# Shaping an antibody interface on ribosomal protein uL23

A tyrosine at the end of a helix, flanked by a leucine and an aspartate, marks this site on the large ribosomal subunit protein uL23 from an unclassified Parcubacteria group organism. The binder is an antibody Fv, numbered sequentially along each chain. All structures and effects on binding are computed, not measured, and rest on how a structure prediction model rates the interface.

Target sequence: MPQGKNPGLYKIVEKPIVTEKAVSLSGGNKYVFRVSPKTNKVEVRKAIEKLYDVKVKDIRVINVIAKKRQVGRFEGWRSGFKKAIITLEKGFSIEISHS

Starting Fv: VH: QVQLVQSGAEVKKPGASVKVSCKASGYTFDDYYMSWVRQAPGQGLEWMGVIDEDGDPEYAQKLQGRVTMTTDTSTSTAYMELRSLRSDDTAVYYCARSMSKRLKVWGQGTTVTVSS VL: DIQMTQSPSSLSASVGDRVTITCRASEDIYLFISWYQQKPGKAPKLLIYAGIALYTGVPSRFSGSGSGTDFTLTISSLQPEDFATYYCQQYDDSPTFGQGTKLEIK

Predicted starting complex, target first:
């Protein structure tokens, strides 16, 4: 089938997480993405494989809980989110640009 | 390494047809589609259509009825034929291997000039 | 068809500058955008796909960002070989390209 609308319009993968810790995982063929709060492993696998033309070996989905945060005299919130740690099959990689 | 080699430049009169070939080499798996893109002198890129590995095409709406895309798997060659040529069909025509509509590897381009 | 509007249409910059080129889609295309570089007389080359991913062999000074309708291509420190015309392309539906941004040496 040559073309048609992409099912990925459900916006399952929101953005990559590019912190120093997340970047260190890419040497082990692992990638971290912020994902929709309502998603699951099956949906994340399909979205990643379609977006990046890769085969996923393993997915870990983690709920990062909102926290009340105190920095010095400031009081604020670090909002929660859902993240996915993606391990790709051998021979596949994603080179995520950083800016 | 993947290479796409296109047929040579063509000069045509209005009303004629042109058929551009694109021979693929350097890969053993045919899970890629072949897209065709053209570029008029001094202008941007225009997607013309795509043909999949089963020979099923999809054409840009603007070109429906005037374009035919085919493949010959025995020679690893894709073809694009544009009929009823007009002067505004003067362009460089590119083939490109695509996966999920991304244009990864491009041919060198074929210049088609339509003039009276 | 989904229209892609690039800005600016041309840009002058010096080696070492940070350059940003933008592309706006007429409807939500999520992350289904690619960026291409084209030098005169040559076929385009793929730089960025899925909004943010570098194609093989593309220098890390290139980056993509955005989601939905507004997208950017950034070159963090311009090199002499980066003077070219840049195109965005959506591939959510029948592909369409932006009109191009010509990047020239100042």
């Amino acid at each position: 089938m040559p073309q048609g609308k992409n099912p990925g319009l459900y916006k399952i993968v929101e953005k990559p997480i590019v912190t120093e810790k997340a970047v260190s995982l890419s040497g082990g063929n692992k990638y971290v993405f912020r994902v929709s709060p309502k998603t699951n492993k099956v949906e994340v696998r399909k979205a990643i494989e379609k977006l990046y033309d890769v085969k996923v070996k393993d997915i870990r989905v983690i709920n990062v809980i909102a926290k009340k945060r105190q920095v010095g005299r400031f009081e604020g919130w670090r909002s929660g989110f859902k993240k996915a740690i993606i391990t790709l099959e051998k021979g596949f990689s994603i080179e995520i640009s950083h800016s | 390494q993947v290479q796409l080699v296109q047929s040579g430049a063509e000069v045509k009169k209005p009303g004629a047809s042109v058929k551009v070939s694109c021979k693929a080499s350097g890969y053993t798996f045919d899970d890629y589609y072949m897209s065709w893109v053209r570029q008029a002198p001094g202008q941007g890129l225009e997607w013309m259509g795509v043909i999949d590995e089963d020979g099923d095409p999809e054409y840009a709406q603007k070109l429906q009825g005037r374009v035919t895309m085919t493949t010959d798997t025995s020679t690893s060659t894709a073809y694009m034929e544009l009929r009823s040529l007009r002067s505004d069909d003067t362009a460089v025509y590119y083939c490109a291997r695509s996966m999920s509509k991304r244009l990864k590897v491009w041919g060198q381009g074929t210049t088609v000039t339509v003039s009276s | 068809d989904i229209q892609m509007t690039q800005s600016p249409s041309s840009l002058s910059a010096s080696v070492g500058d940070r350059v940003t080129i933008t592309c706006r889609a007429s409807e939500d295309i999520y992350l289904f955008i690619s960026w291409y570089q084209q030098k005169p007389g040559k076929a385009p080359k793929l730089l960025i796909y899925a909004g943010i991913a570098l194609y093989t062999g593309v220098p890390s000074r290139f980056s993509g960002s955005g989601s939905g309708t507004d997208f950017t291509l950034t070159i963090s420190s311009l090199q002499p070989e980066d003077f070219a015309t840049y195109y965005c392309q959506q591939y959510d539906d029948s592909p369409t390209f932006g009109q191009g941004t010509k990047l020239e040496i100042k």

Initially, light-chain CDR-L2 lies against the target's Leu51, Tyr52 and C-terminal tail, while heavy-chain CDR-H3 reaches target Asp53. Each mutant is built on the current lead, the best design so far, and compared with it.

## 1. Light-chain 50 and 92

With methionine in place of light-chain Ala50 (CDR-L2) and histidine in place of light-chain Asp92 (CDR-L3), predicted affinity decreases. In the current lead, the alanine nestles against target Leu51 and Tyr52, and the aspartate pairs with target Lys5. The mutant cannot be placed reliably, so crowding and lost charge are only possible causes.

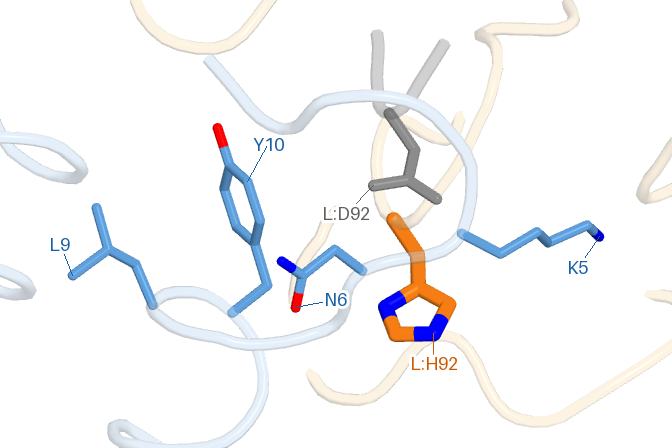
Histidine in place of light-chain Asp92 near target Lys5, Asn6, Leu9 and Tyr10, with the old side chain gray, the new one orange and target residues blue. Here and below, any dashes link polar atoms that lie close in one sampled model; the text counts only contacts that most of the models share.

## 2. Heavy-chain 102 and light-chain 91

Lysine in place of heavy-chain Arg102 (CDR-H3) and tryptophan in place of light-chain Tyr91 (CDR-L3) increase predicted affinity. The lysine keeps the salt bridge to target Asp53 and shifts a hydrogen bond from the target's Leu51 backbone to that of Lys50. Where the tyrosine only grazes target Asn6 and Leu51, tryptophan bonds to the former through its backbone and rests against the latter, plausibly helped by its larger ring. Although light-chain Asp28 loses its salt bridge to target Lys11, both swaps are carried forward.

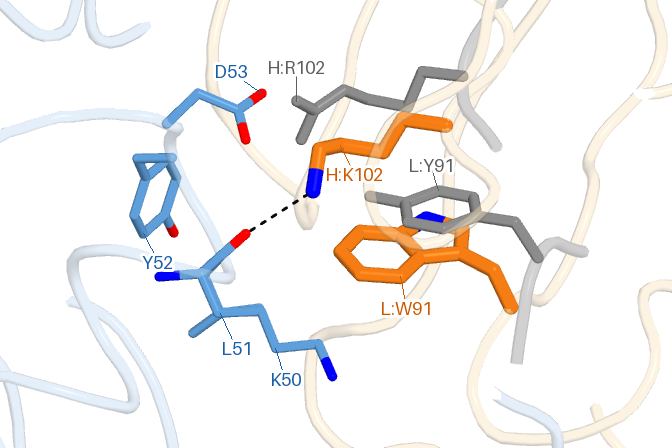
The heavy-chain Lys102 and light-chain Trp91 swaps, with target Lys50, Leu51, Tyr52 and Asp53.

## 3. Heavy-chain 52 and light-chain 31

Given tyrosine in place of heavy-chain Asp52 (CDR-H2) and serine in place of light-chain Leu31 (CDR-L1), predicted affinity decreases sharply. The aspartate bonds to the target's Met1 backbone, and the leucine covers target Glu14, Lys15, Pro16 and Leu51. Serine may be too small and polar for that surface, but no dependable pose emerges to show it.

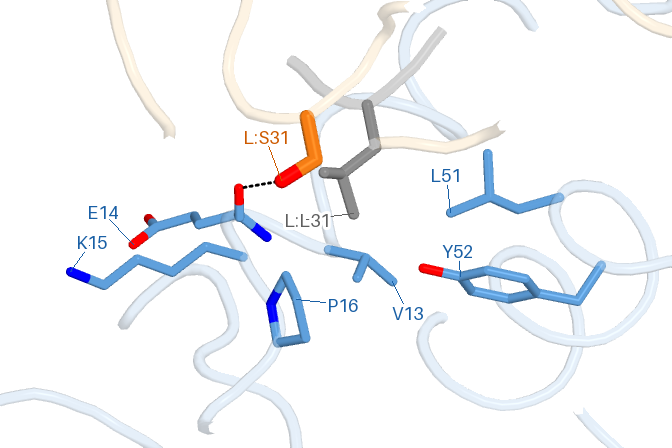
Serine in place of light-chain Leu31, near target Val13 to Pro16, Leu51 and Tyr52.

## 4. Light-chain 30 and 52

Leucine in place of light-chain Tyr30 (CDR-L1), with arginine in place of light-chain Ile52 (CDR-L2), decreases predicted affinity. The leucine still touches target Lys11. The arginine retains the backbone bonds to target Ser97 and adds a side-chain bond, but leaves target Pro16 and Ile96 for Val18. That nonpolar pair probably suits isoleucine better.

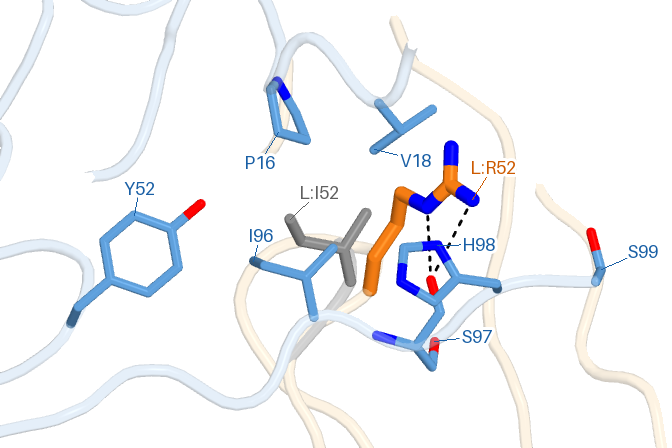
Arginine in place of light-chain Ile52, near target Pro16, Val18, Ile96 and Ser97.

## 5. Heavy-chain 33 and 58

This mutant has leucine in place of heavy-chain Tyr33 (CDR-H1) and tyrosine in place of heavy-chain Glu58 (CDR-H2), and its predicted affinity decreases steeply. The original tyrosine brushes target Pro2, and the glutamate lies against it. Such modest contacts do not explain why the mutant's pose becomes uncertain.

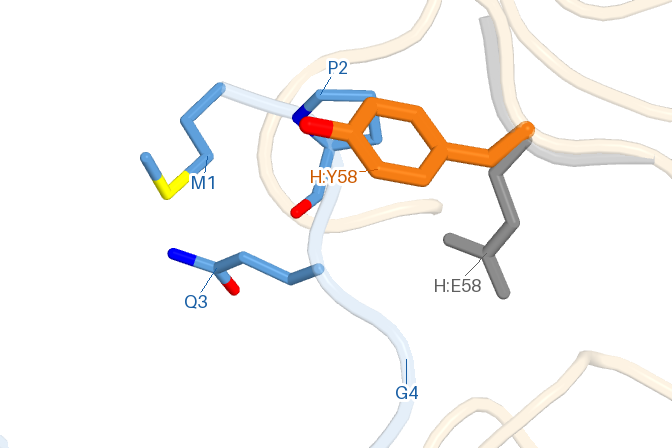
Tyrosine in place of heavy-chain Glu58, laid onto the earlier pose beside target Met1 to Gly4.

## 6. Heavy-chain 52 and light-chain 32

When tyrosine in place of heavy-chain Asp52 accompanies asparagine in place of light-chain Phe32 (CDR-L1), predicted affinity decreases. The tyrosine gives up the bond to target Met1 and leans on target Lys5. Phenylalanine spans the target's Asn6, Leu9, Tyr10 and Leu51, whereas asparagine reaches only Tyr10, bonding to its backbone. That bond may be poor compensation for lost nonpolar cover.

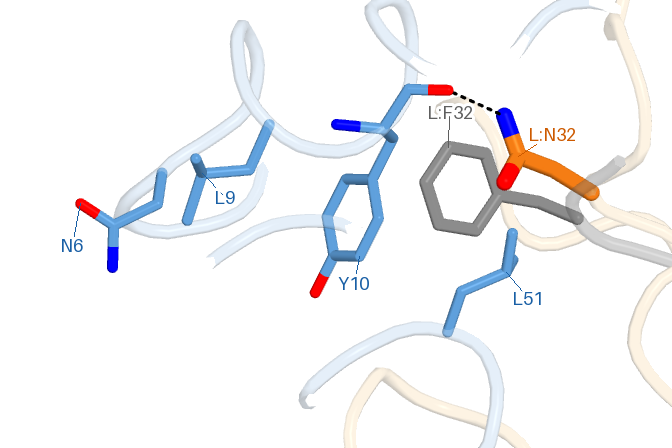
Asparagine in place of light-chain Phe32, near target Asn6, Leu9, Tyr10 and Leu51.

## 7. Heavy-chain 58 and light-chain 50

Isoleucine in place of heavy-chain Glu58 and asparagine in place of light-chain Ala50 bring a large decrease in predicted affinity. No trustworthy pose remains. In the current lead, the glutamate touches target Pro2, while the alanine sits against target Leu51 and Tyr52, close enough for its backbone to bond to the tyrosine. Both replacements for alanine are larger, suggesting a tight space, though neither is tested alone.

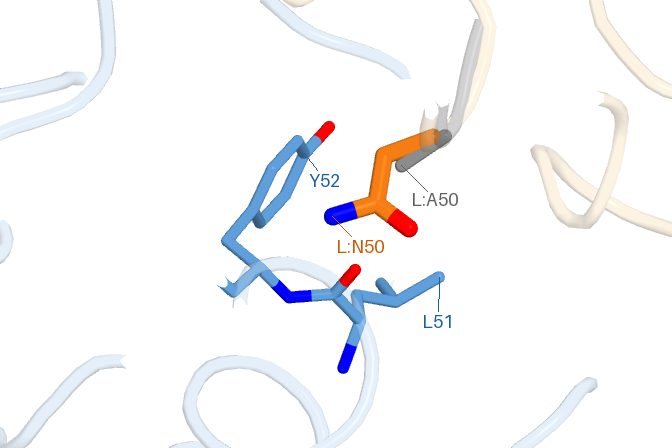
Asparagine in place of light-chain Ala50, laid onto the earlier pose beside target Leu51 and Tyr52.

## 8. Heavy-chain 100 and light-chain 49

With leucine in place of heavy-chain Ser100 (CDR-H3) and phenylalanine in place of light-chain Tyr49 (framework), the mutant shows decreased predicted affinity. Both new residues keep their predecessors' partners, target Lys50 and Tyr52 respectively. Each swap removes a hydroxyl, but the contacts leave the decrease unexplained.

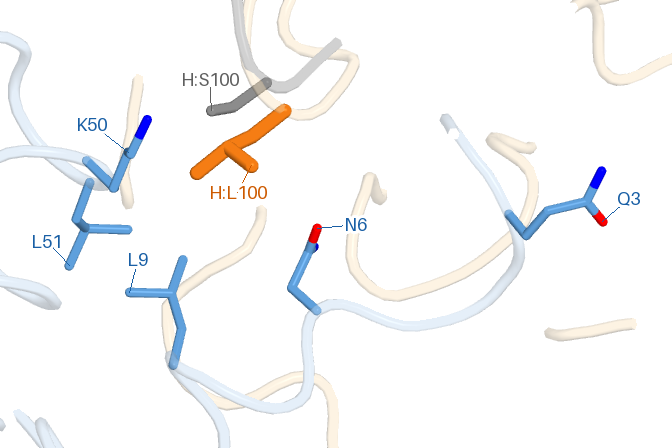
Leucine in place of heavy-chain Ser100, near target Lys50 and Leu51.

## 9. Heavy-chain 33 and 100

Histidine in place of heavy-chain Tyr33, together with asparagine in place of heavy-chain Ser100, increases predicted affinity. The histidine makes no lasting target contact. The asparagine keeps serine's contact with target Lys50 and adds a hydrogen bond to target Asp53. An amide suits these charged neighbors and may supply the gain, even as CDR-L3 loses bonds to target Lys5 and Asn6. Both swaps enter the current lead.

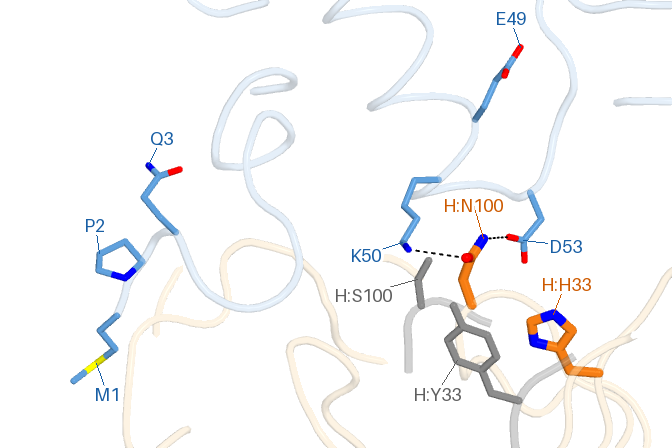
The heavy-chain Asn100 and His33 swaps, with target Pro2, Lys50 and Asp53.

## 10. Light-chain 32 and 93

Leucine in place of light-chain Phe32 and asparagine in place of light-chain Asp93 (CDR-L3) leave predicted affinity essentially unchanged. The leucine trades target Asn6 and Leu51 for Tyr10, and the asparagine leaves target Lys5, merely skimming Gln3. New contacts from heavy-chain Asn100 and Lys101 to target Tyr10 may offset the losses. Neither swap is kept.

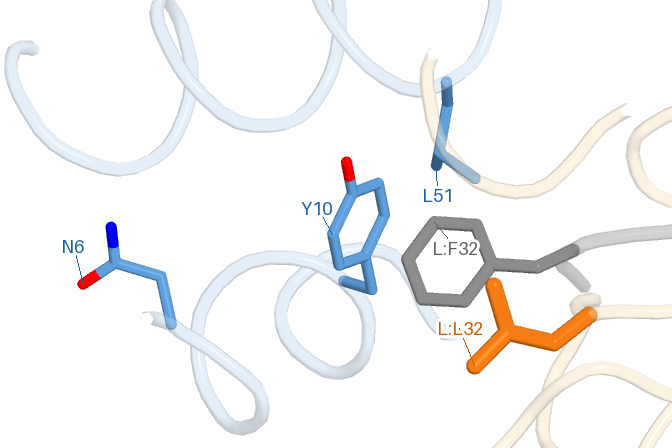
Leucine in place of light-chain Phe32, near target Asn6, Tyr10 and Leu51.

## 11. Light-chain 92 and 95

With phenylalanine in place of light-chain Asp92 and leucine in place of light-chain Pro95, both in CDR-L3, predicted affinity increases. The backbone bond at light-chain 92 moves from target Asn6 to Gln3, and the new ring lies against target Tyr10 and Lys11, whose ring and long carbon chain suit a hydrophobic partner. Neither proline nor leucine steadily touches the target, though the swap could reshape the loop. Light-chain Tyr30, Leu31 and Ser67 also gain target Glu14, Phe33 and Lys15, respectively. This mutant becomes the current lead.

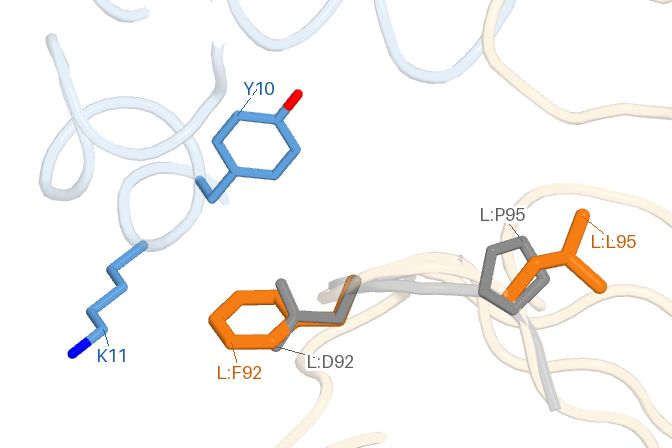
The light-chain Phe92 and Leu95 swaps near target Tyr10 and Lys11, with the previous binder laid onto the new pose.

## 12. Heavy-chain 56 and 100

Serine in place of heavy-chain Asp56 (CDR-H2) and leucine in place of heavy-chain Asn100 decrease predicted affinity. Neither aspartate nor serine holds a target contact. Leucine still touches target Lys50 but cannot reproduce asparagine's hydrogen bonds to it and to target Asp53. As in mutant 8, a wholly nonpolar side chain may sit poorly beside these charges.

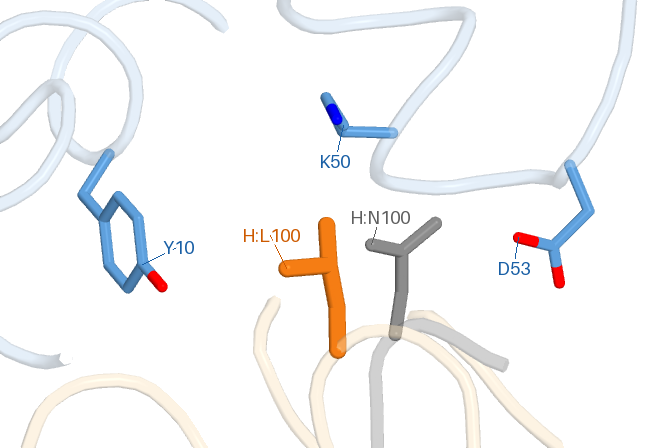
Leucine in place of heavy-chain Asn100, near target Tyr10, Lys50 and Asp53.

## 13. Heavy-chain 100 and light-chain 32

For threonine in place of heavy-chain Asn100 plus proline in place of light-chain Phe32, predicted affinity holds about level. Threonine touches target Lys50 without asparagine's hydrogen bonds, so these appear dispensable here. Proline preserves the contacts with target Tyr10 and Leu51, and added packing by light-chain Leu31 and Trp91 may compensate. The current lead stays.

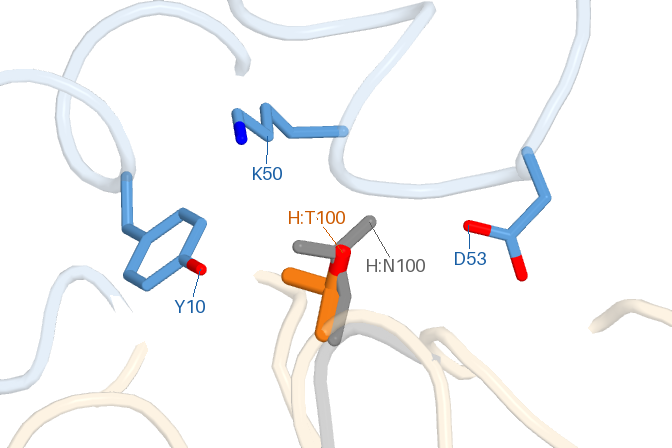
Threonine in place of heavy-chain Asn100, near target Tyr10, Lys50 and Asp53.

## 14. Light-chain 31 and 54

Valine in place of light-chain Leu31, paired with glycine in place of light-chain Leu54 (CDR-L2), decreases predicted affinity greatly. The first leucine covers target Lys15, Pro16 and Phe33. The second lies against target Glu95 and Ser97, pairing backbones with Glu95. Shortening both presumably strips away packing, but the mutant's pose is too uncertain to confirm this.

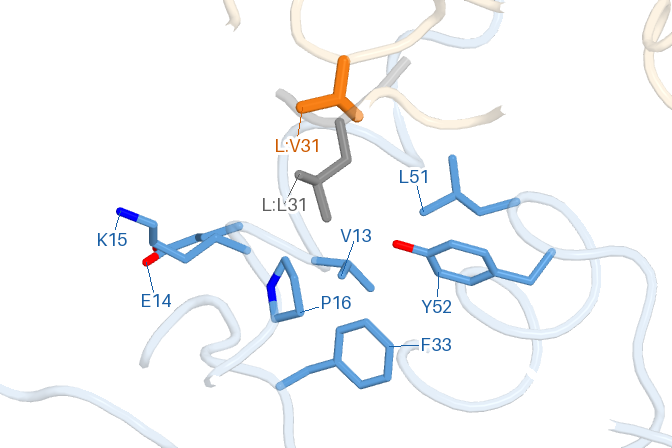
Valine in place of light-chain Leu31, near target Lys15, Pro16 and Phe33.

## 15. Light-chain 52 and 94

With leucine in place of light-chain Ile52 and glutamine in place of light-chain Ser94 (CDR-L3), a decrease in predicted affinity follows. Leucine keeps isoleucine's contacts with target Pro16, Ile96 and Ser97, and neither serine nor glutamine engages the target steadily. Elsewhere, heavy-chain Asn100 loses its bond to target Lys50, and light-chain Leu31 leaves target Phe33. Isoleucine's branching may matter, but local contacts show no cause.

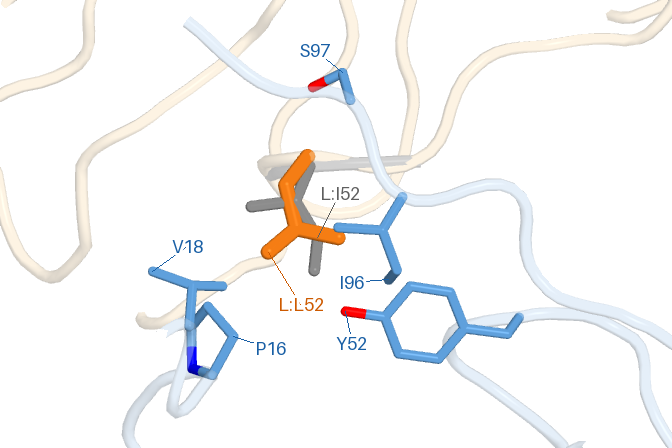
Leucine in place of light-chain Ile52, near target Pro16, Ile96 and Ser97.

## 16. Light-chain 32 and 49

Tyrosine in place of light-chain Phe32 and glycine in place of light-chain Tyr49 produce a marked decrease in predicted affinity. The new tyrosine retains target Tyr10 and Leu51 and adds a bond to the Tyr10 backbone. Glycine scarcely reaches target Tyr52, making the missing ring the likelier cause.

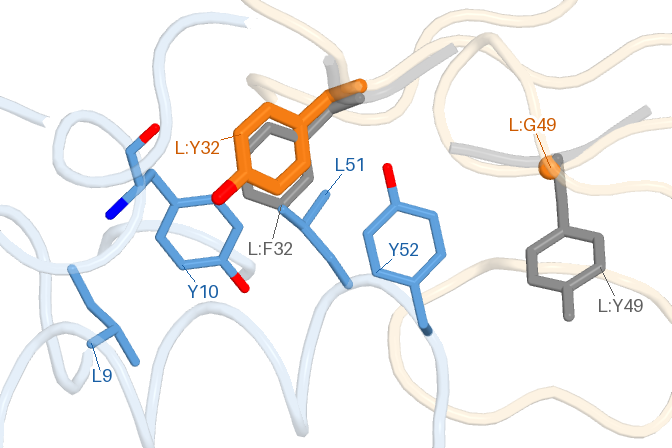
The light-chain Tyr32 and Gly49 swaps, with target Leu9, Tyr10, Leu51 and Tyr52.

## 17. Light-chain 31 and 49

With arginine in place of both light-chain Leu31 and light-chain Tyr49, predicted affinity decreases heavily. The original residues cover target Lys15, Pro16, Phe33 and Tyr52. No credible pose is found, but long, charged side chains probably fit this largely nonpolar surface badly.

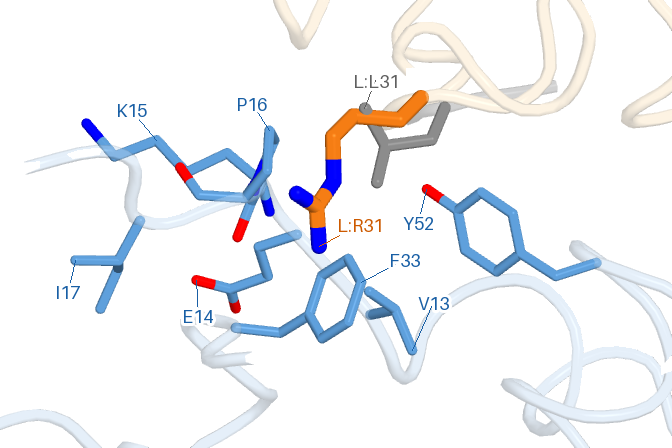
Arginine in place of light-chain Leu31, laid onto the earlier pose near target Lys15, Pro16 and Phe33.

## 18. Light-chain 30 and 49

Isoleucine in place of light-chain Tyr30 and glutamine in place of light-chain Tyr49 decrease predicted affinity by a wide margin. Isoleucine maintains contact with target Lys11 and Glu14, although light-chain Phe92 loses Lys11. Glutamine only skims target Tyr52 and Asp53, again implicating the loss of ring packing.

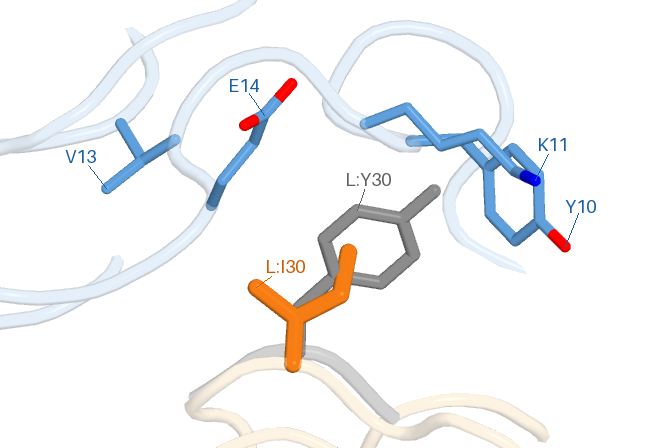
Isoleucine in place of light-chain Tyr30, near target Tyr10, Lys11, Val13 and Glu14.

## What the target wants from a binder

The best design is mutant 11, whose predicted affinity is far above that of the starting Fv and whose interface is modelled with confidence. It carries heavy-chain His33, Asn100 and Lys102, and light-chain Trp91, Phe92 and Leu95.

Final Fv: VH: QVQLVQSGAEVKKPGASVKVSCKASGYTFDDYHMSWVRQAPGQGLEWMGVIDEDGDPEYAQKLQGRVTMTTDTSTSTAYMELRSLRSDDTAVYYCARSMNKKLKVWGQGTTVTVSS VL: DIQMTQSPSSLSASVGDRVTITCRASEDIYLFISWYQQKPGKAPKLLIYAGIALYTGVPSRFSGSGSGTDFTLTISSLQPEDFATYYCQQWFDSLTFGQGTKLEIK

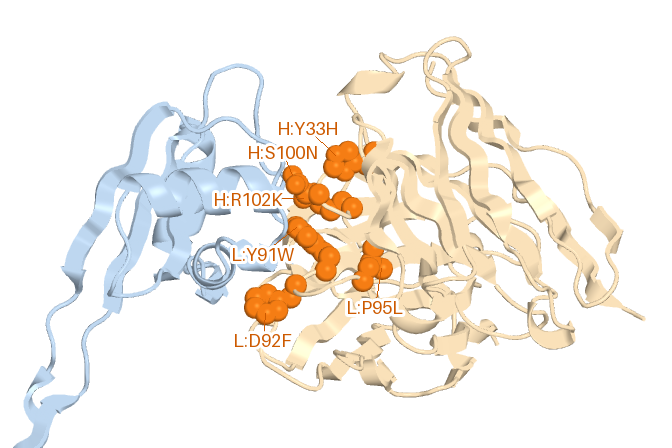
The final complex, with the target pale blue, the binder pale orange and side chains that differ from the start as orange spheres.

Because swaps come in pairs, individual preferences remain inferences. Around target Leu51 and Tyr52, the predictions favor light-chain tyrosine at 49, a small alanine at 50 and tryptophan at 91. Light-chain Leu31 and Ile52 provide nonpolar cover around target Pro16, while the backbones of light-chain Ile52 and Leu54 pair with the target's tail. Target Tyr10 and Lys11 suit phenylalanine at light-chain 92, and light-chain 32 appears to accept several nonpolar shapes.

The target's Lys50 and Asp53 call for polar partners: asparagine, or perhaps threonine, at heavy-chain 100, and positive charge from heavy-chain Lys102 and Lys104, which both form salt bridges with Asp53.

The predictions disfavor leucine at heavy-chain 100, enlarging light-chain Ala50, and replacing light-chain Leu31, Tyr49 or Ile52, even conservatively. Every mutant altering light-chain Tyr30, heavy-chain Asp52 or heavy-chain Glu58 also has lower predicted affinity, although the contacts do not clearly show why.